The nanobody covered a patch of bacterial archease where a helical stretch lies beside strands and loops, presenting a mixture of aromatic, aliphatic and charged side chains. All structures and all gains or losses in binding described here came from computation, and none was checked by experiment.

The target sequence was: MGKYKILEHTADVGIEARGETLKEAFANTASGMLSIMIDPEKVGEKESYSLKVKGRDEKELLVAFLSELLYKYEVNDFLPKRVSISLLTDKELKAEVYGEKIDLKRHTIDTEIKAVTYHQLAIEKNKNWKIRVIFDI

The starting nanobody was: QVQLQESGGGLVQAGGSLRLSCAASAALSSFRFIGWYRQAPGKERAAAAAAFSNGGAYAADSVKGRFTISRDNAKNTVYLQMNSLKPEDTAVYYCAAKPFGSRRIDYWGQGTQVTVSS

This is the structural model for those sequences.
């Protein structure tokens, strides 16, 4: 064997989400994140919690929002089925998150997300809003 | 085997402060997160606060703004600073750690009692 070997490793997955409004695009990004982890049709809306995050701009808000959903999943086993955003400014987001606790008899986790990243992060508007986000897996 | 050792619990008056410590027998970088769960009398164990490997932090809504989690990587220790304590914060507090690659919290401390009197 030589002195070294370059390993090919892909630990990223991305989504592109759209919406007529920025709130809708943010909510659809959260739905896309869940769909990486689990078949969303297996997840109910038995419970909810309130979410509030801050950031310096829209990109920081998006990362803080998705990260809070991920942290709640990691710590409380809460699968975020649907997000209803009540406030979205350039510095603050408030939402209600609907979902349920993971039940391994009913839920099969396909992919564990390690982090929400800033890599190639984009929030753009033409006719509609478009969000691109890359996750570490 | 990773061991987690809590300290710093005790009796405190409402409005007071306590600082919990959790010393780990492994580098904190080996955990996806390390943090604190608590169990009040007659209730299920619930997350209070957690520190993630990427520098992020979680705090339950009931303790946001009052509890602060921090870490000292050189000492393999996490701290929970608990301010503005309320009687409903009375619980056994368990240090808990989730290693990378696990779906479950694999490591638990023995627990330390925090009692907040009115």
């Amino acid at each position: 064997m030589g002195k070294y070997k370059i390993l090919e490793h892909t630990a990223d997955v991305g989504i592109e989400a759209r919406g007529e409004t920025l709130k809708e695009a943010f909510a659809n990004t959260a739905s896309g994140m869940l769909s990486i982890m689990i078949d969303p049709e297996k997840v109910g809306e038995k419970e909810s919690y309130s979410l509030k995050v801050k950031g310096r701009d829209e990109k920081e808000l998006l990362v803080a929002f998705l990260s809070e959903l991920l942290y709640k999943y990691e710590v409380n086993d809460f699968l975020p089925k649907r997000v209803s955003i009540s406030l979205l400014t350039d510095k603050e987001l408030k939402a209600e998150v609907y979902g349920e606790k993971i039940d391994l008899k009913r839920h099969t986790i396909d992919t564990e997300i390690k982090a929400v990243t800033y890599h190639q992060l984009a929030i753009e508007k033409n006719k509609n809003w478009k969000i691109r986000v890359i996750f570490d897996i | 085997q990773v061991q987690l050792q809590e300290s710093g619990g005790g009796l405190v008056q409402a409005g007071g402060s306590l600082r919990l410590s959790c010393a780990a027998s492994a580098a904190l970088s080996s955990f996806r997160f390390i943090g604190w769960y608590r169990q009040a009398p007659g209730k299920e164990r619930a997350a209070a606060a957690a520190a993630f490997s990427n520098g992020g932090a979680y705090a339950a809504d009931s303790v946001k703004g009052r509890f602060t989690i921090s870490r000292d990587n050189a000492k393999n220790t996490v701290y929970l600073q608990m301010n503005s304590l309320k009687p409903e914060d009375t619980a056994v507090y368990y240090c808990a750690a989730k290693p990378f690659g696990s779906r479950r919290i694999d490591y638990w401390g023995q627990g330390t009692q925090v009692t907040v009197s009115s």

Residues are numbered sequentially along each chain, not by an antibody scheme. In the starting model, the binder's F33, F52 and Y58 packed against the helical stretch around target Y71 and V75, while binder R32 and K98 formed salt bridges with target E74. A script chose the mutations, and each mutant was built on the best design so far, the current lead, and compared with it.

The first mutant combined A57D in CDR2 with R104L in CDR3. Binder A57 had only grazed target Y71, and binder R104 had made no lasting contact. The modelled interaction got stronger, and this became the current lead, carrying both mutations forward. The new side chains were no more engaged than the old ones, but binder R32 now packed against target E74, and binder R103 lost its salt bridge to target E112. These contacts did not readily explain the gain, and neither mutation could be credited alone.

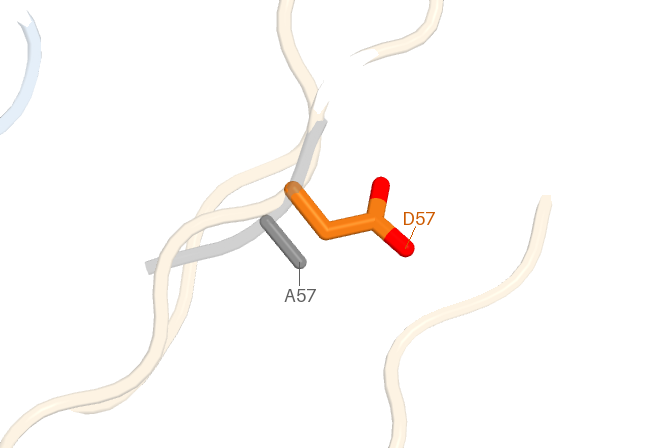
The A57D site, with no target residue near enough to draw; in the close-ups, the old side chain is gray, the new one orange and target residues blue. In every panel, a dashed line is a polar contact in that particular model; a bond that most other predictions lack is treated as absent in the text.

A50I enlarged a CDR2 alanine that had lightly touched target V75. The mutant was far inferior by the score, and no reliable bound arrangement was found for it. Isoleucine next to valine can make a good hydrophobic contact, but only if there is room, and here the branched side chain may have crowded the interface.

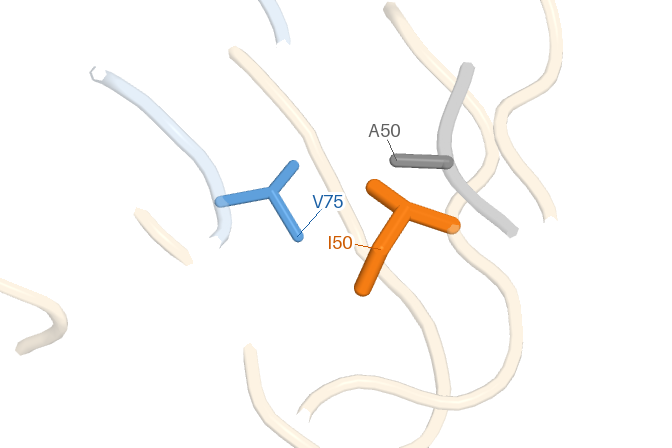
The binder's A50I mutation beside target V75.

In CDR1, F33L replaced a ring that had packed against target E74 and V75. The modelled interaction got weaker. Leucine kept the E74 contact but no longer packed on V75. Binder K98 gained a hydrogen bond to the E74 backbone, and binder N54 lost its bond to target Y71. Hydrophobic character alone seemed insufficient, probably because the broad phenyl ring was needed to span both target residues.

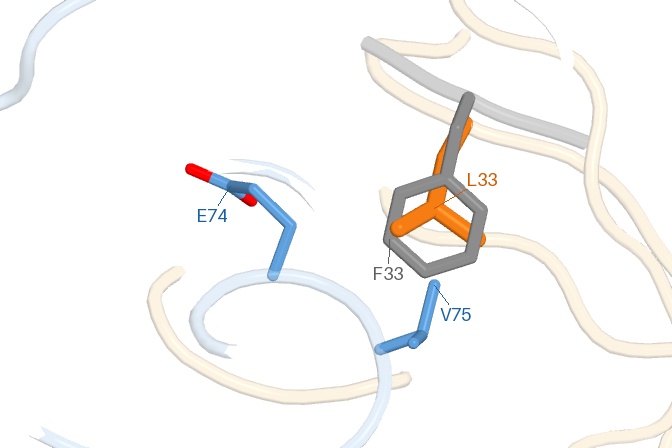
F33L in the binder, shown with target E74 and V75.

K98M exchanged the CDR3 lysine that had formed a salt bridge with target E74 for an uncharged chain of similar length. This was predicted to be severely damaging, and the complex could not be modelled with confidence. The likely cost was the missing charge, since a glutamate covered by an interface gives up water and benefits from a positive partner in return.

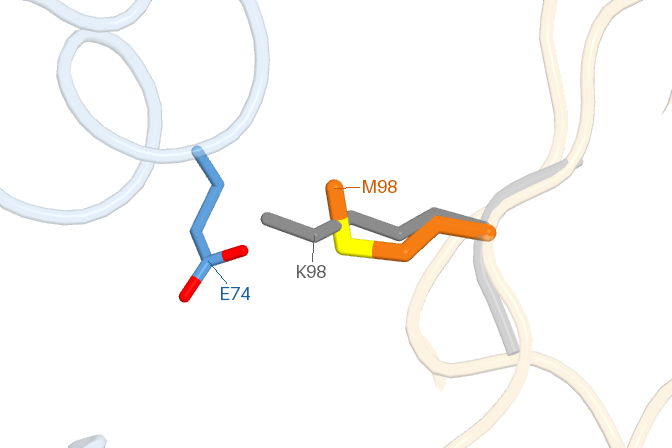
K98M and target E74, with the mutant superimposed on the earlier design's pose.

A59M lengthened a CDR2 residue that had no persistent contact with the target. The mutation was predicted to be tolerated, with essentially no change, and it was not kept. Methionine made no steady contact either, so the added bulk apparently found nothing on the target to grip or obstruct.

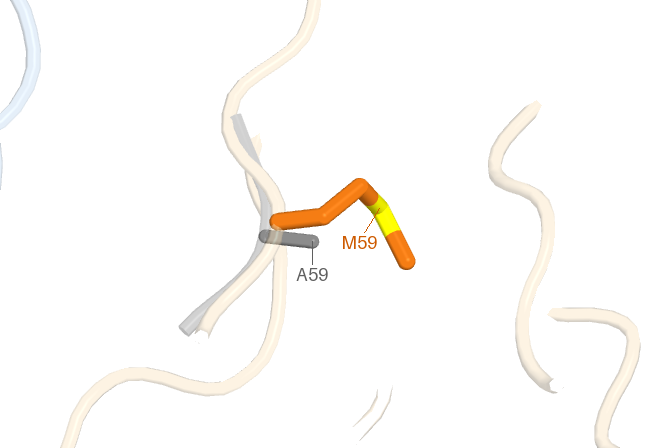
The A59M site, with no target residue close enough to be drawn.

Y58Q altered the neighbouring CDR2 tyrosine, which had lain against target Y71, K72 and V75. The modelled interaction became much weaker, with no dependable placement of the binder. Glutamine can form hydrogen bonds, but it lacks the flat face that presumably let tyrosine cover an aromatic ring, the hydrocarbon part of a lysine and a valine at once.

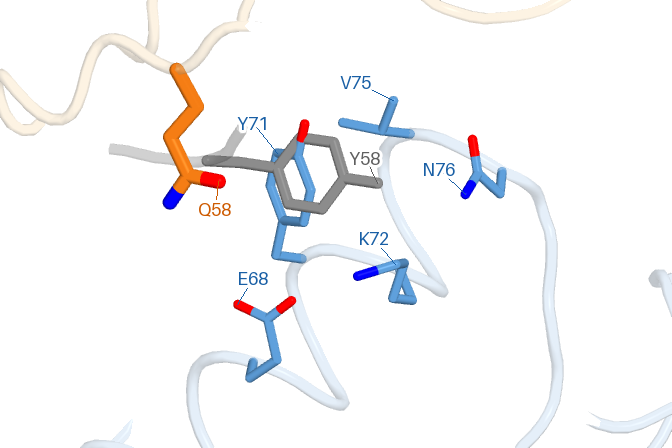
Binder mutation Y58Q amid target E68, Y71, K72, V75 and N76.

D57F put an aromatic ring in place of the binder's aspartate, which had just brushed target Y71. By the score, the mutant was inferior. Phenylalanine hardly touched Y71 either. Binder Y58 gained a hydrogen bond to target K72, while binder R32 lost one to the backbone of target I113. A hydrophobic group left with little to pack against may have been a liability, although the contacts gave no clear cause.

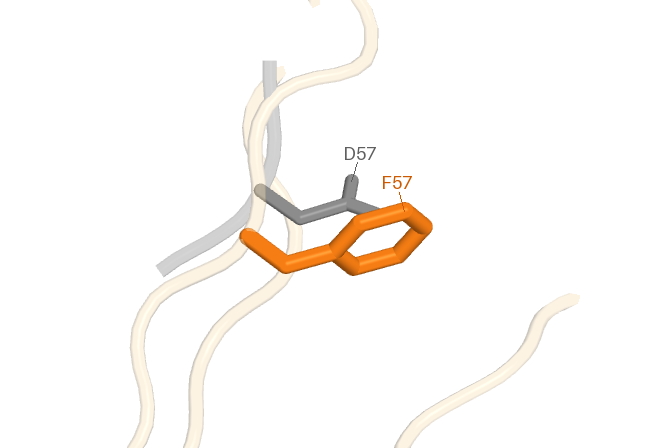
The D57F site, where no target residue lies near enough to appear.

A50V returned to the binder alanine at the edge of target V75, with a smaller increase in size than isoleucine. The prediction was for heavy damage. Valine itself still barely reached V75, but the binder's framework residue A47 lost its packing there, and binder N54 and Y58 lost their hydrogen bond and packing, respectively, with target Y71. Even modest extra bulk seemed to disturb how the surrounding residues sat on the helix.

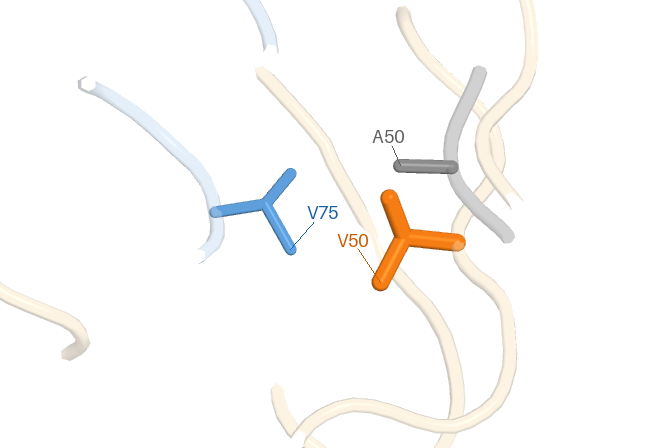
A50V in the binder, next to target V75.

A50G went the other way, removing the methyl group that had grazed target V75. The modelled interaction was much weaker, and no convincing complex emerged. With larger and smaller residues both faring badly, alanine looked like a close fit. Glycine may have left a gap or loosened the backbone, so the light contact with the target had understated the importance of this position.

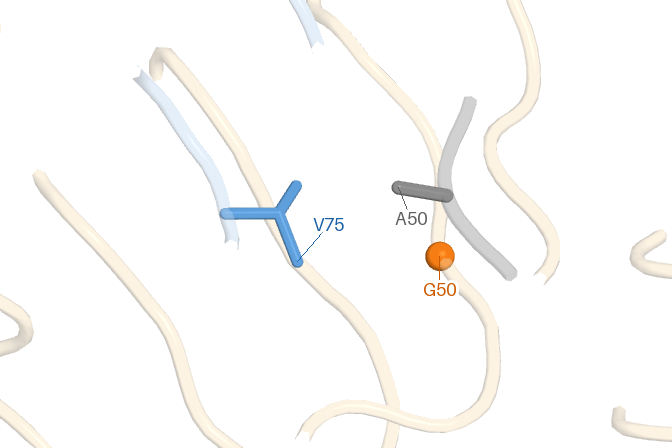
The binder's A50G mutation, drawn with target V75.

Y58H offered a smaller, more polar ring in place of the binder tyrosine covering target Y71, K72 and V75. It proved far inferior by the score. Histidine packed only on Y71. Also lost were the contact of binder A47 with V75, the hydrogen bond of binder N54 to Y71, and the salt bridge of binder K64 with target E68. Binder R103 gained a hydrogen bond to the backbone of target I109, and binder L104 packed on the target's own L104, but these evidently did not compensate. Being aromatic was apparently not enough without tyrosine's reach.

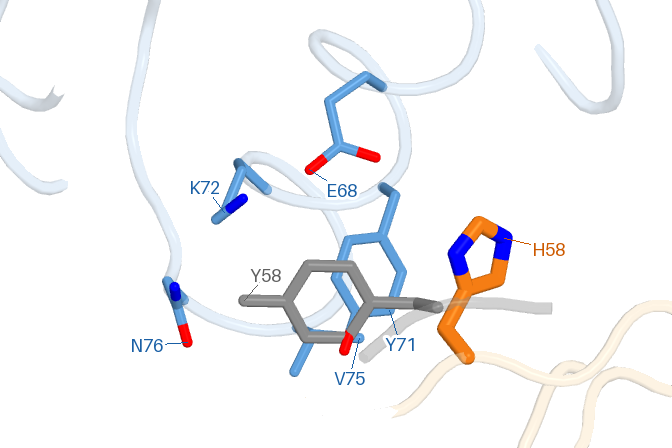
Y58H in the binder, surrounded by target E68, Y71, K72, V75 and N76.

The next mutant paired D57I with K98R, changing both the binder aspartate that skimmed target Y71 and the lysine that bridged to target E74. Together they were predicted to be damaging. Arginine preserved the salt bridge, isoleucine remained barely in touch with Y71, and binder Y58 gained a hydrogen bond to target K72. The result resembled D57F, so a hydrophobic residue at position 57 may again have been unhelpful, but the bulkier arginine could equally have been responsible.

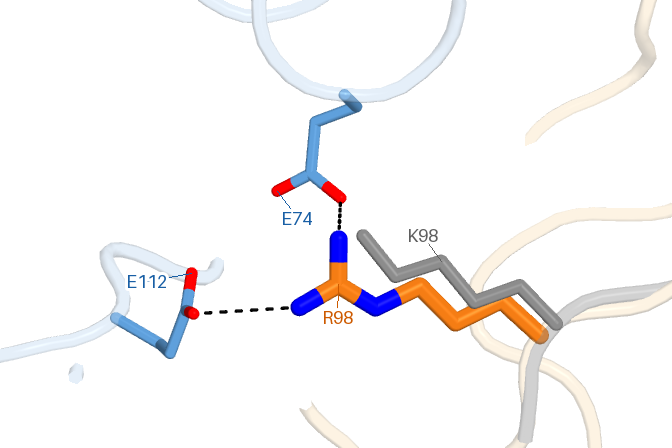
The K98R mutation of this pair, with target E74 and E112.

F33R introduced a positive charge where the binder's phenyl ring had rested on target E74 and V75. The modelled interaction weakened sharply, and the binder's position became uncertain. Although arginine might seem a natural partner for E74, binder R32 and K98 already filled that role. As with leucine, the loss of the ring over V75 was a plausible cause, perhaps compounded by crowding of positive charges.

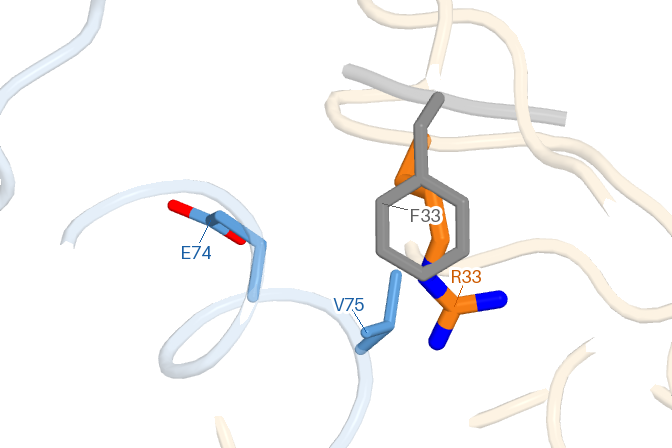
Binder mutation F33R beside target E74 and V75.

Y58I tested a branched aliphatic side chain in place of the binder tyrosine on target Y71, K72 and V75. The mutant came out far inferior by the score. Isoleucine actually packed on all the same residues, and binder A50 now packed on V75. However, binder A47 lost its contact with V75, and binder R32 lost both its hydrogen bond to the target I113 backbone and its packing on target K114. Together with glutamine and histidine, this suggested that tyrosine's particular size and shape helped seat the whole binder.

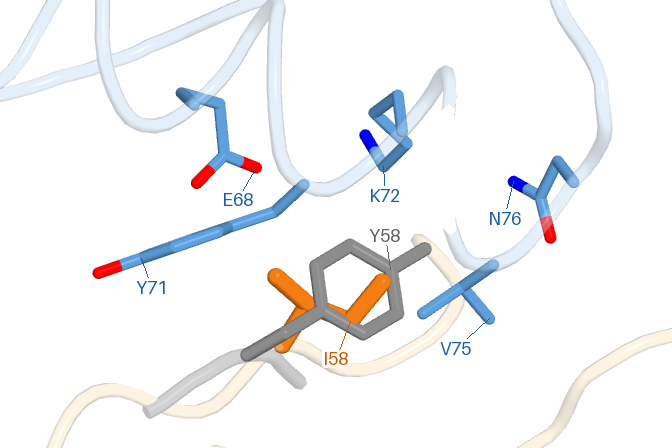
Y58I in the binder, with target E68, Y71, K72, V75 and N76.

N54S shortened a CDR2 asparagine that had hydrogen-bonded to target Y71 and packed against target A115. The mutation was predicted to be advantageous and was carried into a new current lead. Serine made only glancing contact with target Y71, K114 and A115, so the contacts did not account for the gain. A smaller polar residue may simply have fitted more easily. The result also suggested that losing the N54 hydrogen bond had not been the main problem in earlier mutants.

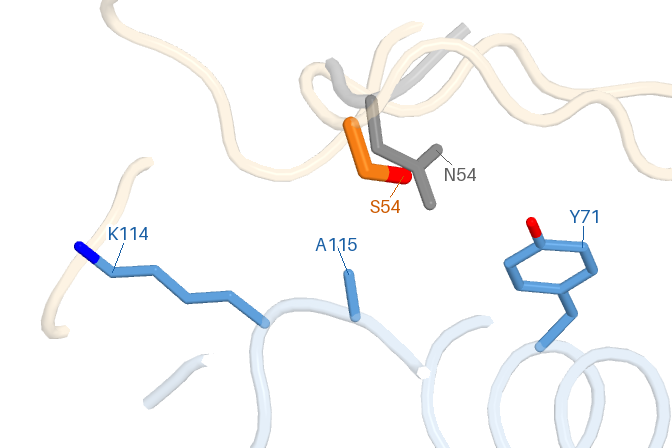
The binder's N54S mutation near target Y71, K114 and A115.

R32E reversed the charge of a CDR1 arginine that had packed against target E74, formed a salt bridge with it, and hydrogen-bonded to the target I113 backbone. This was predicted to be very damaging, and no trustworthy complex was obtained. Glutamate could replace neither polar interaction and was probably repelled by target E74 and the nearby E112.

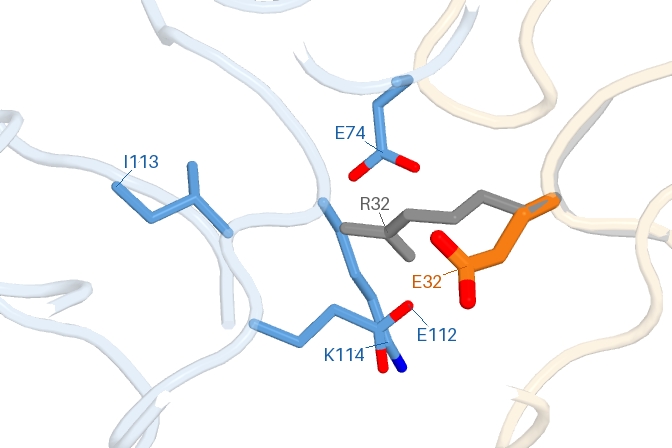
R32E with target E74, E112, I113 and K114, the mutant being overlaid on the earlier design's pose.

R32K was then combined with F33P, changing the binder arginine that engaged target E74 and I113 along with the ring that covered E74 and V75. The modelled interaction got weaker. Lysine retained the packing and salt bridge at E74 and added a bridge to target E112, but lacked the I113 hydrogen bond. Proline scarcely touched E74 and no longer packed on V75. Binder K98 gained a hydrogen bond to the E74 backbone, and binder R103 packed against target I109 and bonded to its backbone. Losing the ring fitted the other results at position 33, though the mutations' effects could not be separated.

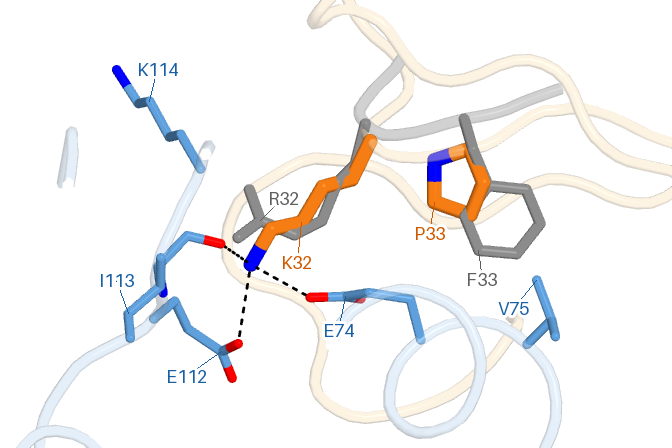
R32K and F33P in the binder, with target E74, V75, E112, I113 and K114.

The best design overall carried N54S, A57D and R104L. It was far superior to the start by the score, and its interface was modelled with confidence.

Its sequence was: QVQLQESGGGLVQAGGSLRLSCAASAALSSFRFIGWYRQAPGKERAAAAAAFSSGGDYAADSVKGRFTISRDNAKNTVYLQMNSLKPEDTAVYYCAAKPFGSRLIDYWGQGTQVTVSS

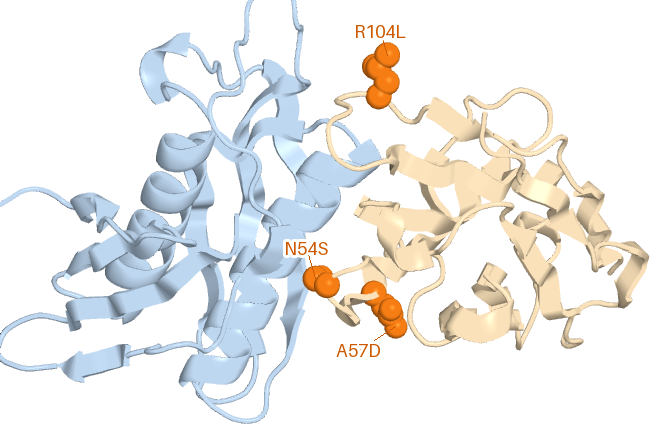
The whole final complex, with the target in pale blue, the binder in pale orange and the side chains that differ from the start as orange spheres.

For this target, the predictions favored a binder that covered Y71, K72 and V75 with aromatic side chains and met E74 with positive charge. On the binder, that meant phenylalanine at 33, tyrosine at 58, arginine at 32 and lysine at 98, with alanine preferred at the apparently tight position 50. Binder F52 and A47 also packed on the helical stretch, Y37 bonded to the target V75 backbone, and K64 paired with target E68, but none was mutated. Nor was binder D61, whose like charge lay close to E68. CDR3 extended the interface, with F100 on target K114 and R103 against target D77, I102 and L104.

The predicted gains came from binder positions with less central contacts: serine at 54, and aspartate at 57 together with leucine at 104. The models argued against replacing the rings at 33 and 58, resizing position 50, removing or reversing the positive charges facing target E74, and, less firmly, placing a large hydrophobic side chain at 57.